Client: The target is the tRNA threonylcarbamoyladenosine biosynthesis protein TsaE from Carboxydothermus.

Its sequence is: MFLNSLQKEWGLMIEFISKEPEKTKKLGEYIGKNLPPGSIIILSGNLGAGKTLLVSGIVAGLGIKNRVKSPTFNLVHTYPGEKGNVNHFDLYRISASEFFALGMDEYFTDYDINLLEWGEKVAGELKKDYLKITLKNIAEGERKIKIESFGEKFKELMEALKKWS

The starting minibinder is: MTIEEKIEFVKRAQRKVLKIFELLLVLRDTLIEEGGKDSPEAQKAEKLIKQAFDIHVGLRAIEKQLEAKL

Folding the sequences together gives this model.
Amino acid sequence: MFLNSLQKEWGLMIEFISKEPEKTKKLGEYIGKNLPPGSIIILSGNLGAGKTLLVSGIVAGLGIKNRVKSPTFNLVHTYPGEKGNVNHFDLYRISASEFFALGMDEYFTDYDINLLEWGEKVAGELKKDYLKITLKNIAEGERKIKIESFGEKFKELMEALKKWS
Amino acid sequence: MTIEEKIEFVKRAQRKVLKIFELLLVLRDTLIEEGGKDSPEAQKAEKLIKQAFDIHVGLRAIEKQLEAKL
């Protein structure tokens, strides 16, 4: 308990309301354009909350031309990019202990971007700074998107997001 | 084979076993949905998942042992 509060200092928290898929995708694109190298992003939210749509935006913002597919049936899918790989995980079907025993944390290099759907499962054991994005349905067609930084790595991104609209 | 070539060969095997593990997770969930968690088919799939997991972990151990020789 003390270790979690001592290991990660809260950065900033920002919320957005998205009333249509295009807004969710555009937010993702802005995030992708402004991610530091080696970013770890945890995507949390129920099935159908828009996690994969947001990921598609992030991947597009990183300049990757391929279409993003849901990795629901795969643990990880890697998109090669000019400045490093983008690794898209779906942790729905595995435990945190399986994730680490399978060596999946070896994908967390200094330059590769790692996008973890259902990644809250492993968040408490991460030793690097991360961004947590939570999507919640609040009404039909309407989503609340909460972005939280953990550690100092995302300070500039979070400041830029305050100005984005 | 050089040590580097052995490492690449082991990594290739790991990727294949990981794919089998992924498919088995989907299969088990489907079998549970159709026949319940205690069905003979679901229990067999659960066993195969554990076996694929152990193979992958063993291959990772071999990779690490080879990497230590670099």

Consultant: All structures and outcomes discussed here are computed predictions, not measurements, and real binding may differ.

Client: What happens when the binder's Arg60, on its second helix, goes to Tyr?

Consultant: Arg60 to Tyr is predicted to be deleterious. The arginine forms a salt bridge with the target's Glu106, hydrogen-bonds to its Ala101 backbone and rests against its Leu102 and Gly103. The mutant has no reliable placement on the target, plausibly because tyrosine offers that glutamate no positive charge. The starting design remains the baseline, the best so far.

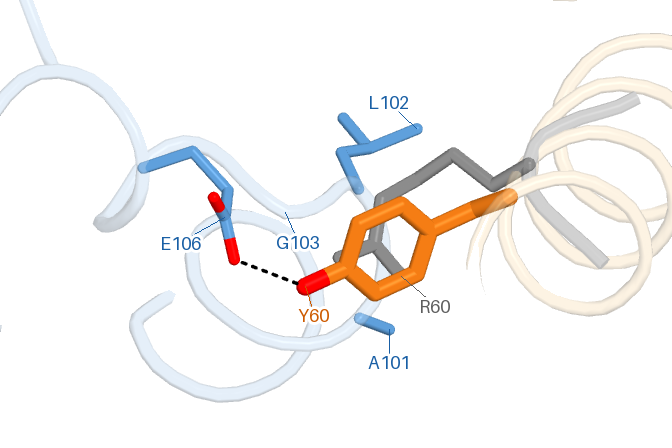
Binder Arg60 to Tyr, with the old side chain in gray, the new one in orange and target Ala101, Leu102, Gly103 and Glu106 in blue. Throughout, dashed lines are the polar contacts of just the one model drawn; the text follows the consensus of the predictions, so the two can differ.

Client: What about Leu18 to Phe and Leu25 to Trp on the first helix, with Phe53 to Leu on the second?

Consultant: Together they are predicted to be deleterious. In the baseline, Leu18 touches target Met104, Leu25 meets target Arg93, and Phe53 covers target Glu98, Ala101 and Leu102. The mutant's contacts are uncertain. Larger rings may crowd one helix while leucine leaves a gap at the other, but no single mutation can be blamed.

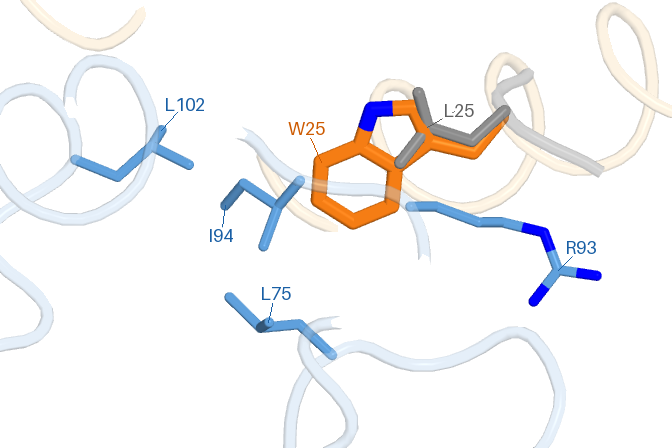
Binder Leu25 to Trp near target Leu75, Arg93, Ile94 and Leu102.

Client: And Glu63 to Arg, late in the second helix?

Consultant: That is predicted to be beneficial, and it becomes the baseline. The glutamate has no consistent partner, whereas arginine forms a salt bridge with target Glu106, probably turning repulsion into attraction. The gain comes even though binder Arg60 loses its hydrogen bond to target Ala101 and its contact with target Leu102.

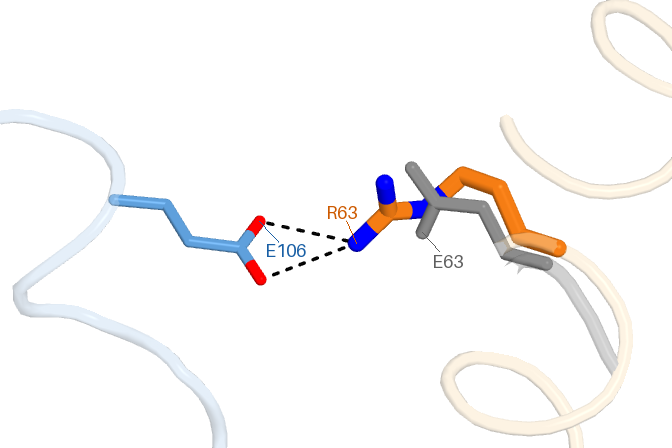
Binder Glu63 to Arg beside target Glu106.

Client: How does a mutant with Glu22 to Asp, Leu25 to Glu and Arg63 to Tyr fare?

Consultant: It is predicted to be strongly deleterious. The baseline's Glu22, on the first helix, lies against target Asn74 and Leu75 and hydrogen-bonds to the latter's backbone. The mutant shortens that side chain, puts a charge where Leu25 meets target Arg93, and removes the arginine paired with target Glu106. No dependable complex emerges, and these effects cannot be separated.

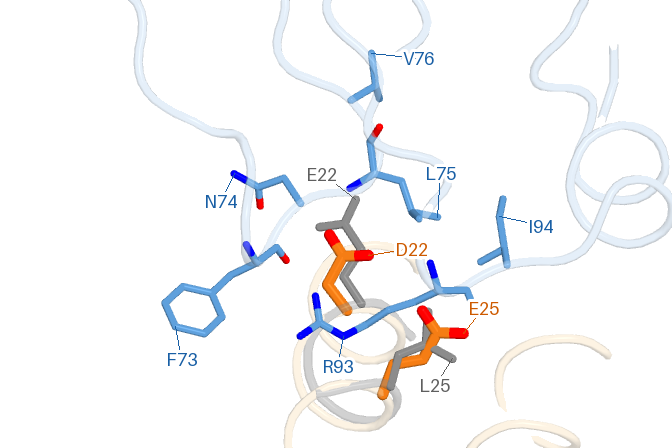
Binder Glu22 to Asp and Leu25 to Glu, overlaid on the baseline's pose, near target Phe73, Asn74, Leu75 and Arg93.

Client: What does Glu22 to Ala do on its own?

Consultant: This mutation is predicted to be strongly beneficial and is carried forward. Alanine gives up the backbone hydrogen bond but still touches target Asn74 and Leu75. Binder Leu18 shifts from target Met104 to Leu75, while binder Lys19 and Leu23 gain packing against target Asn74 and Phe73, respectively. A small, uncharged side chain seems to let the helix settle against this loop, which may be worth more than the hydrogen bond.

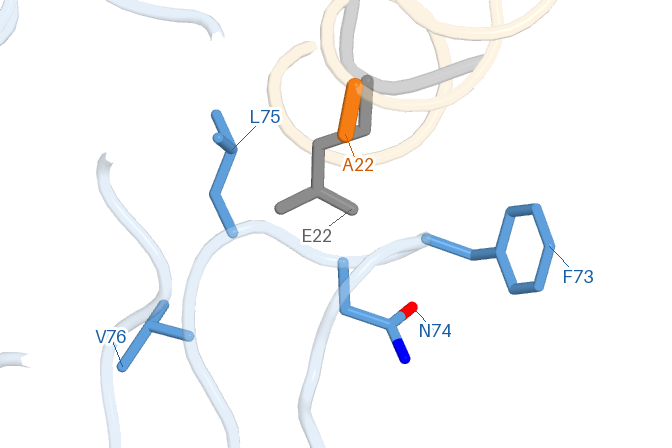
Binder Glu22 to Ala beside target Phe73, Asn74, Leu75 and Val76.

Client: How about Leu25 to Asp?

Consultant: It is predicted to be severely deleterious. Leucine lies along target Arg93, and with aspartate the binder cannot be placed with any certainty. An acid might look like a natural partner for arginine, but this position probably needs nonpolar contact with the arginine's hydrocarbon stem. Aspartate also tends to destabilize helices.

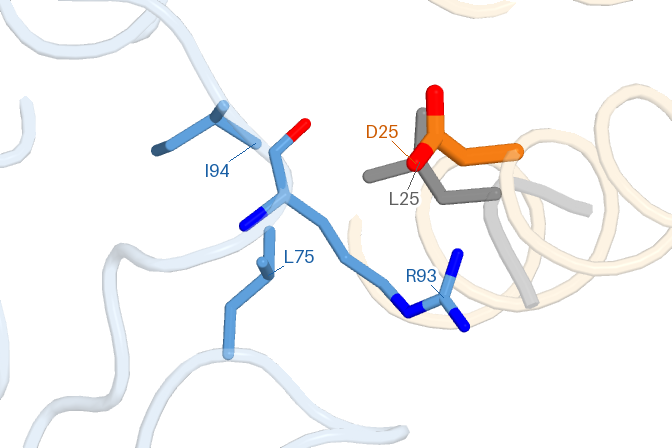
Binder Leu25 to Asp near target Leu75, Arg93 and Ile94.

Client: Suppose Leu25 to Tyr, Arg60 to Tyr and Arg63 to Lys come together?

Consultant: The combination is predicted to be strongly deleterious. It replaces the leucine against target Arg93 and both arginines paired with target Glu106, leaving no trustworthy arrangement from which to read new contacts. Lysine preserves a charge, but the tyrosines may fit poorly. Arg60 to Tyr is also unfavorable alone in the starting design, though its share here is unknown.

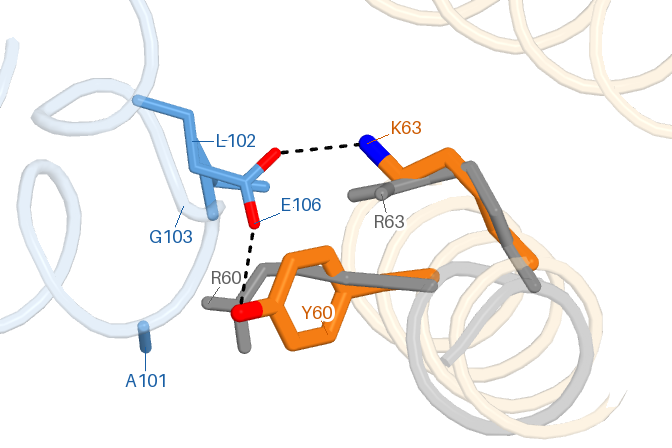
Binder Arg60 to Tyr and Arg63 to Lys near target Ala101, Leu102, Gly103 and Glu106.

Client: What is expected of Phe53 to Asn?

Consultant: A strongly deleterious effect is predicted. The ring spans Glu98, Ala101 and Leu102 on a target helix, while asparagine reaches only Leu102. Other contacts rearrange: binder Arg28 gains a salt bridge with target Glu98, for instance, while binder Lys64 loses its own with target Glu106. Such gains apparently cannot replace a broad nonpolar surface.

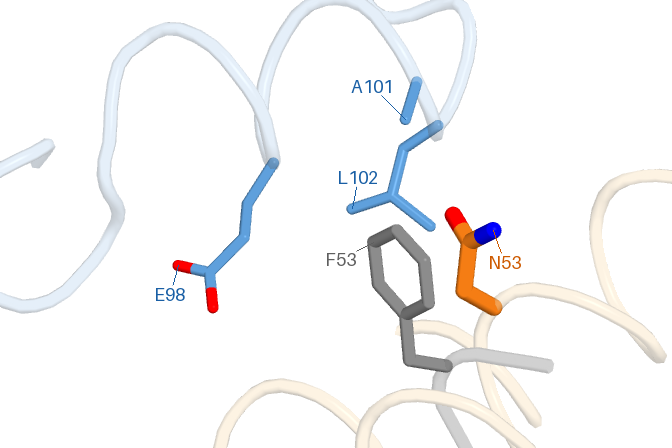
Binder Phe53 to Asn beside target Glu98, Ala101 and Leu102.

Client: And Asp29 to Tyr, on the first helix?

Consultant: This too is predicted to be strongly deleterious. Aspartate forms a salt bridge with target Arg93, whereas tyrosine merely leans on it. Since contact survives, the lost charge pairing is the likely cause.

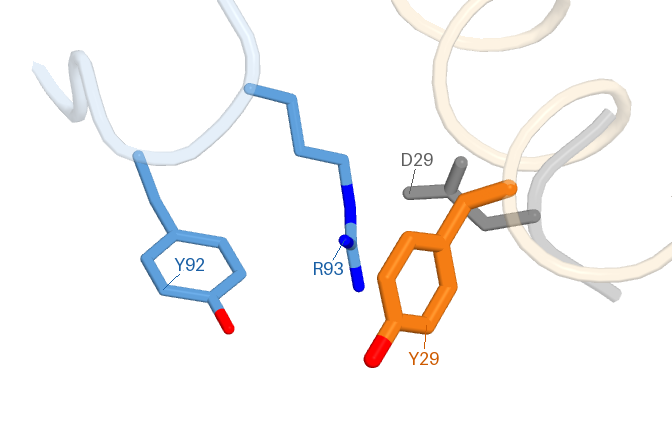
Binder Asp29 to Tyr beside target Tyr92 and Arg93.

Client: What follows from Arg63 to Asp?

Consultant: The charge reversal is predicted to be deleterious. The salt bridge to target Glu106 disappears, and aspartate finds no lasting contact. That matches the original glutamate here and suggests that an acid is poorly suited to facing this acidic spot.

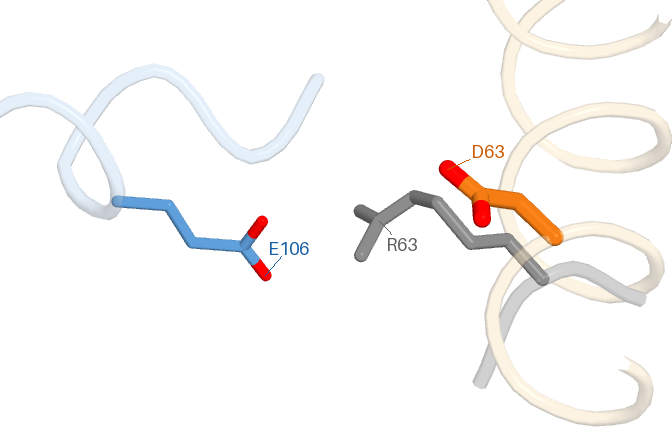
Binder Arg63 to Asp beside target Glu106.

Client: What about its neighbor, Lys64 to His?

Consultant: That mutation is predicted to be neutral, so the baseline keeps lysine. A hydrogen bond to target Glu106 replaces the salt bridge. With binder Arg60 and Arg63 already engaging that glutamate, a full charge at position 64 may add little.

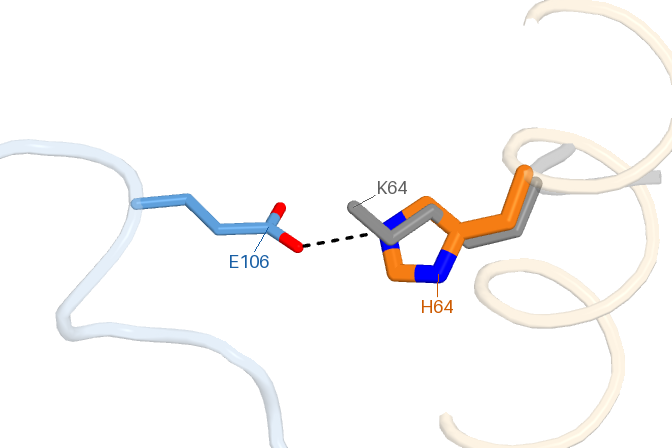
Binder Lys64 to His beside target Glu106.

Client: How does Phe21 to Trp, on the first helix, compare?

Consultant: Tryptophan is predicted to be deleterious. Phenylalanine sits among the target's hydrophobic Leu75, Ile94 and Leu102, and the larger ring trades Leu75 for target Glu98. Binder Lys19 also loses its hydrogen bond to target Asn74, and binder Ala22 leaves Leu75. The extra bulk may nudge the helix away from the loop.

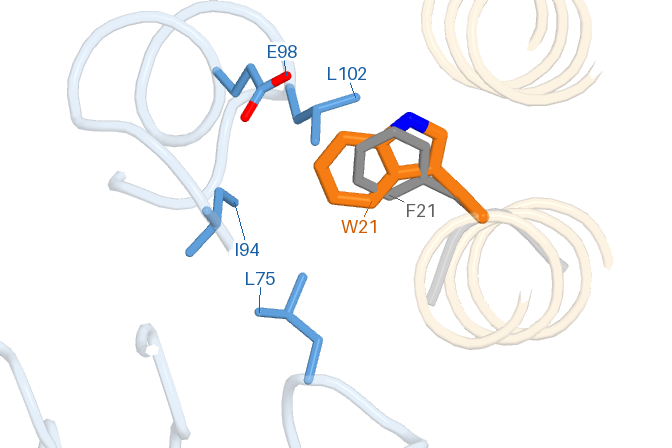
Binder Phe21 to Trp among target Leu75, Ile94, Glu98 and Leu102.

Client: And Arg60 to Pro?

Consultant: It is predicted to be highly deleterious. Arginine touches target Gly103 and pairs with target Glu106, but proline maintains no contact, and binder Lys64 loses its salt bridge as well. Beyond removing a charge, proline lacks the backbone hydrogen that a helix uses for bonding, so it probably distorts this stretch.

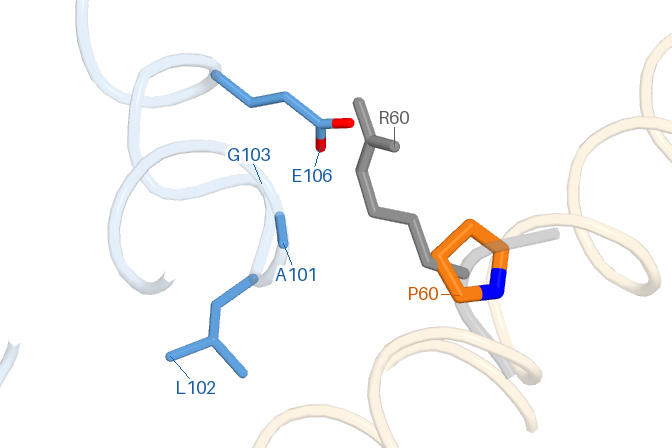
Binder Arg60 to Pro near target Ala101, Leu102, Gly103 and Glu106.

Client: What happens with Leu23 to Val, Ile49 to Val and Lys64 to Leu?

Consultant: This mutant is predicted to be beneficial, and all three mutations enter the baseline. Val23 keeps leucine's contact with target Phe73, which binder Ala22 now also reaches. Position 49, on the second helix, has no regular contact with the target either way. Leu64 gives up the salt bridge and only grazes target Glu106. A snugger fit around Phe73 could explain the gain, but none of these mutations is isolated.

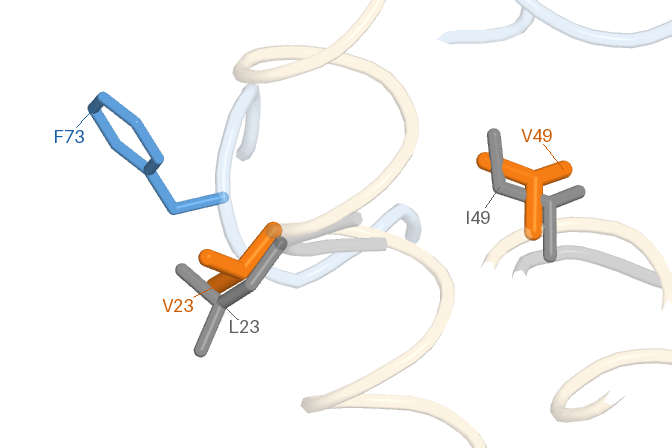
Binder Leu23 to Val and Ile49 to Val, shown with target Phe73.

Client: What does Lys19 to Arg do?

Consultant: The swap is predicted to be neutral and is not kept. Lysine lies against target Asn74 and hydrogen-bonds to it, while arginine just brushes target Phe73 and Asn74. The contacts do not explain why this costs nothing, though the hydrogen bond may simply contribute little.

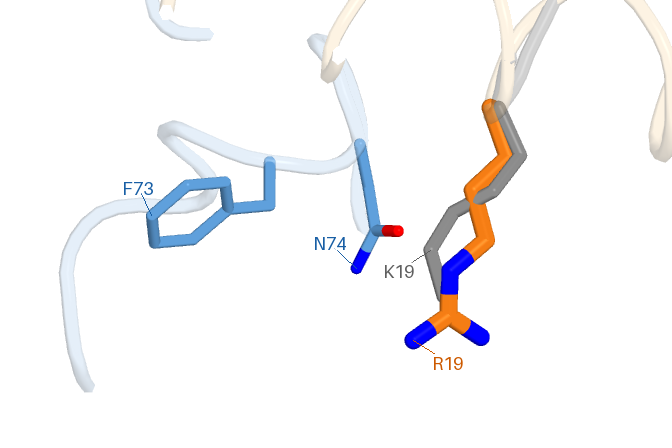
Binder Lys19 to Arg beside target Phe73 and Asn74.

Client: How about Ala22 to Asn, Val26 to Gln and Arg60 to His?

Consultant: As a set, they are predicted to be strongly deleterious. In the baseline, Ala22 nestles against the target loop, Val26 touches target Phe73 and Arg93, and Arg60 pairs with target Glu106. Where the mutant sits is unresolved. Larger polar groups may disrupt the close packing, and histidine is mostly uncharged, but their separate roles are unknown.

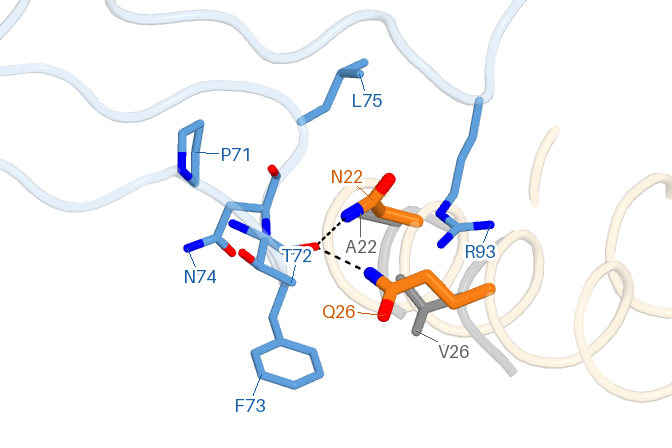
Binder Ala22 to Asn and Val26 to Gln near target Phe73, Asn74, Leu75 and Arg93.

Client: What is the outcome for Phe21 to Val?

Consultant: Valine is predicted to be deleterious. It loses target Ile94 and Leu102 and scarcely reaches target Leu75. Binder Leu18 and Leu25 pick up contacts with Leu102 and Leu75, respectively, while binder Phe53 loses target Ala101. With tryptophan also unfavorable, phenylalanine appears well sized for this patch.

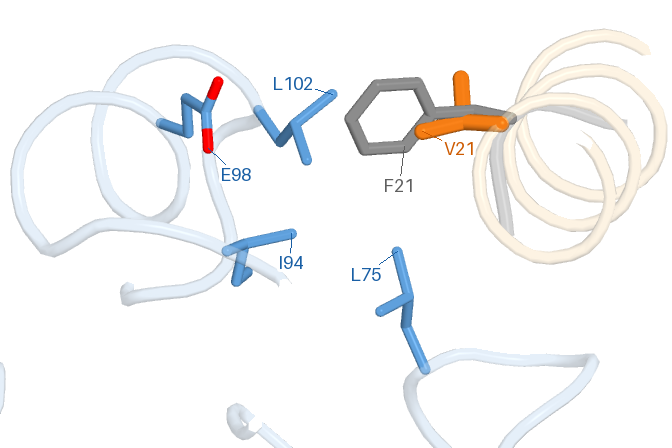
Binder Phe21 to Val among target Leu75, Ile94, Glu98 and Leu102.

Client: And Ala22 to Glu?

Consultant: Restoring glutamate is predicted to be deleterious. The hydrogen bond to the backbone of target Leu75 returns, but binder positions 22 and 23 lose target Phe73, and binder Leu18 loses Leu75. Although binder Leu25 gains target Ile94, close packing along the loop again seems to matter more.

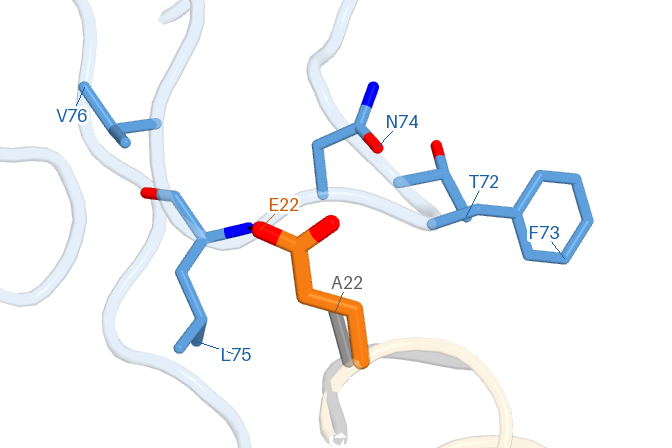
Binder Ala22 to Glu beside target Thr72, Phe73, Asn74, Leu75 and Val76.

Client: Which design is best overall?

Consultant: The one carrying Glu22 to Ala, Leu23 to Val, Ile49 to Val, Glu63 to Arg and Lys64 to Leu. Together these are predicted to be strongly beneficial relative to the start, and the interface is modelled with confidence.

Its sequence is: MTIEEKIEFVKRAQRKVLKIFAVLLVLRDTLIEEGGKDSPEAQKAEKLVKQAFDIHVGLRAIRLQLEAKL

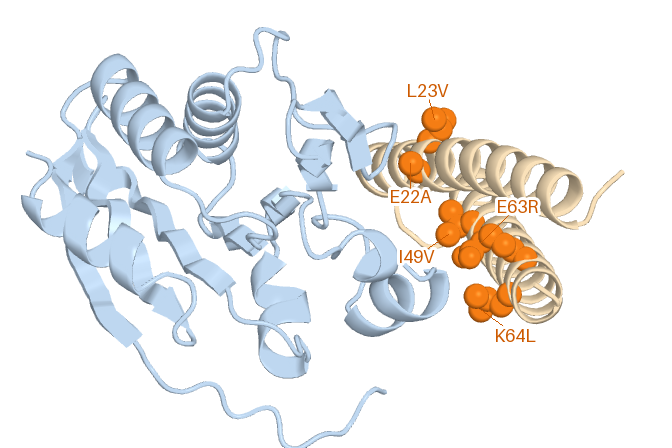
The whole final complex, with the target in pale blue, the binder in pale orange and side chains that differ from the start as orange spheres.

Client: So what does this target want from a binder?

Consultant: The predictions favor a nonpolar center flanked by complementary charges. On the binder's first helix, a small Ala22 fits against the target loop from Phe73 to Leu75, surrounded by aliphatic side chains at 18, 23 and 26. Binder Phe21 fills the patch formed by target Leu75, Ile94 and Leu102, while binder Phe53 and His56 cover the target helix around Leu102. Target Arg93 is best met by nonpolar Leu25 and acidic Asp29, and target Glu106 by arginines at 60 and 63. Binder positions 19 and 64 appear more tolerant.

In the binder, the predictions disfavor glutamate at 22, a larger or much smaller residue at 21, aspartate at 25, an acid at 63, a small polar residue at 53, and giving up the charge at 29 or 60, with proline especially costly at 60.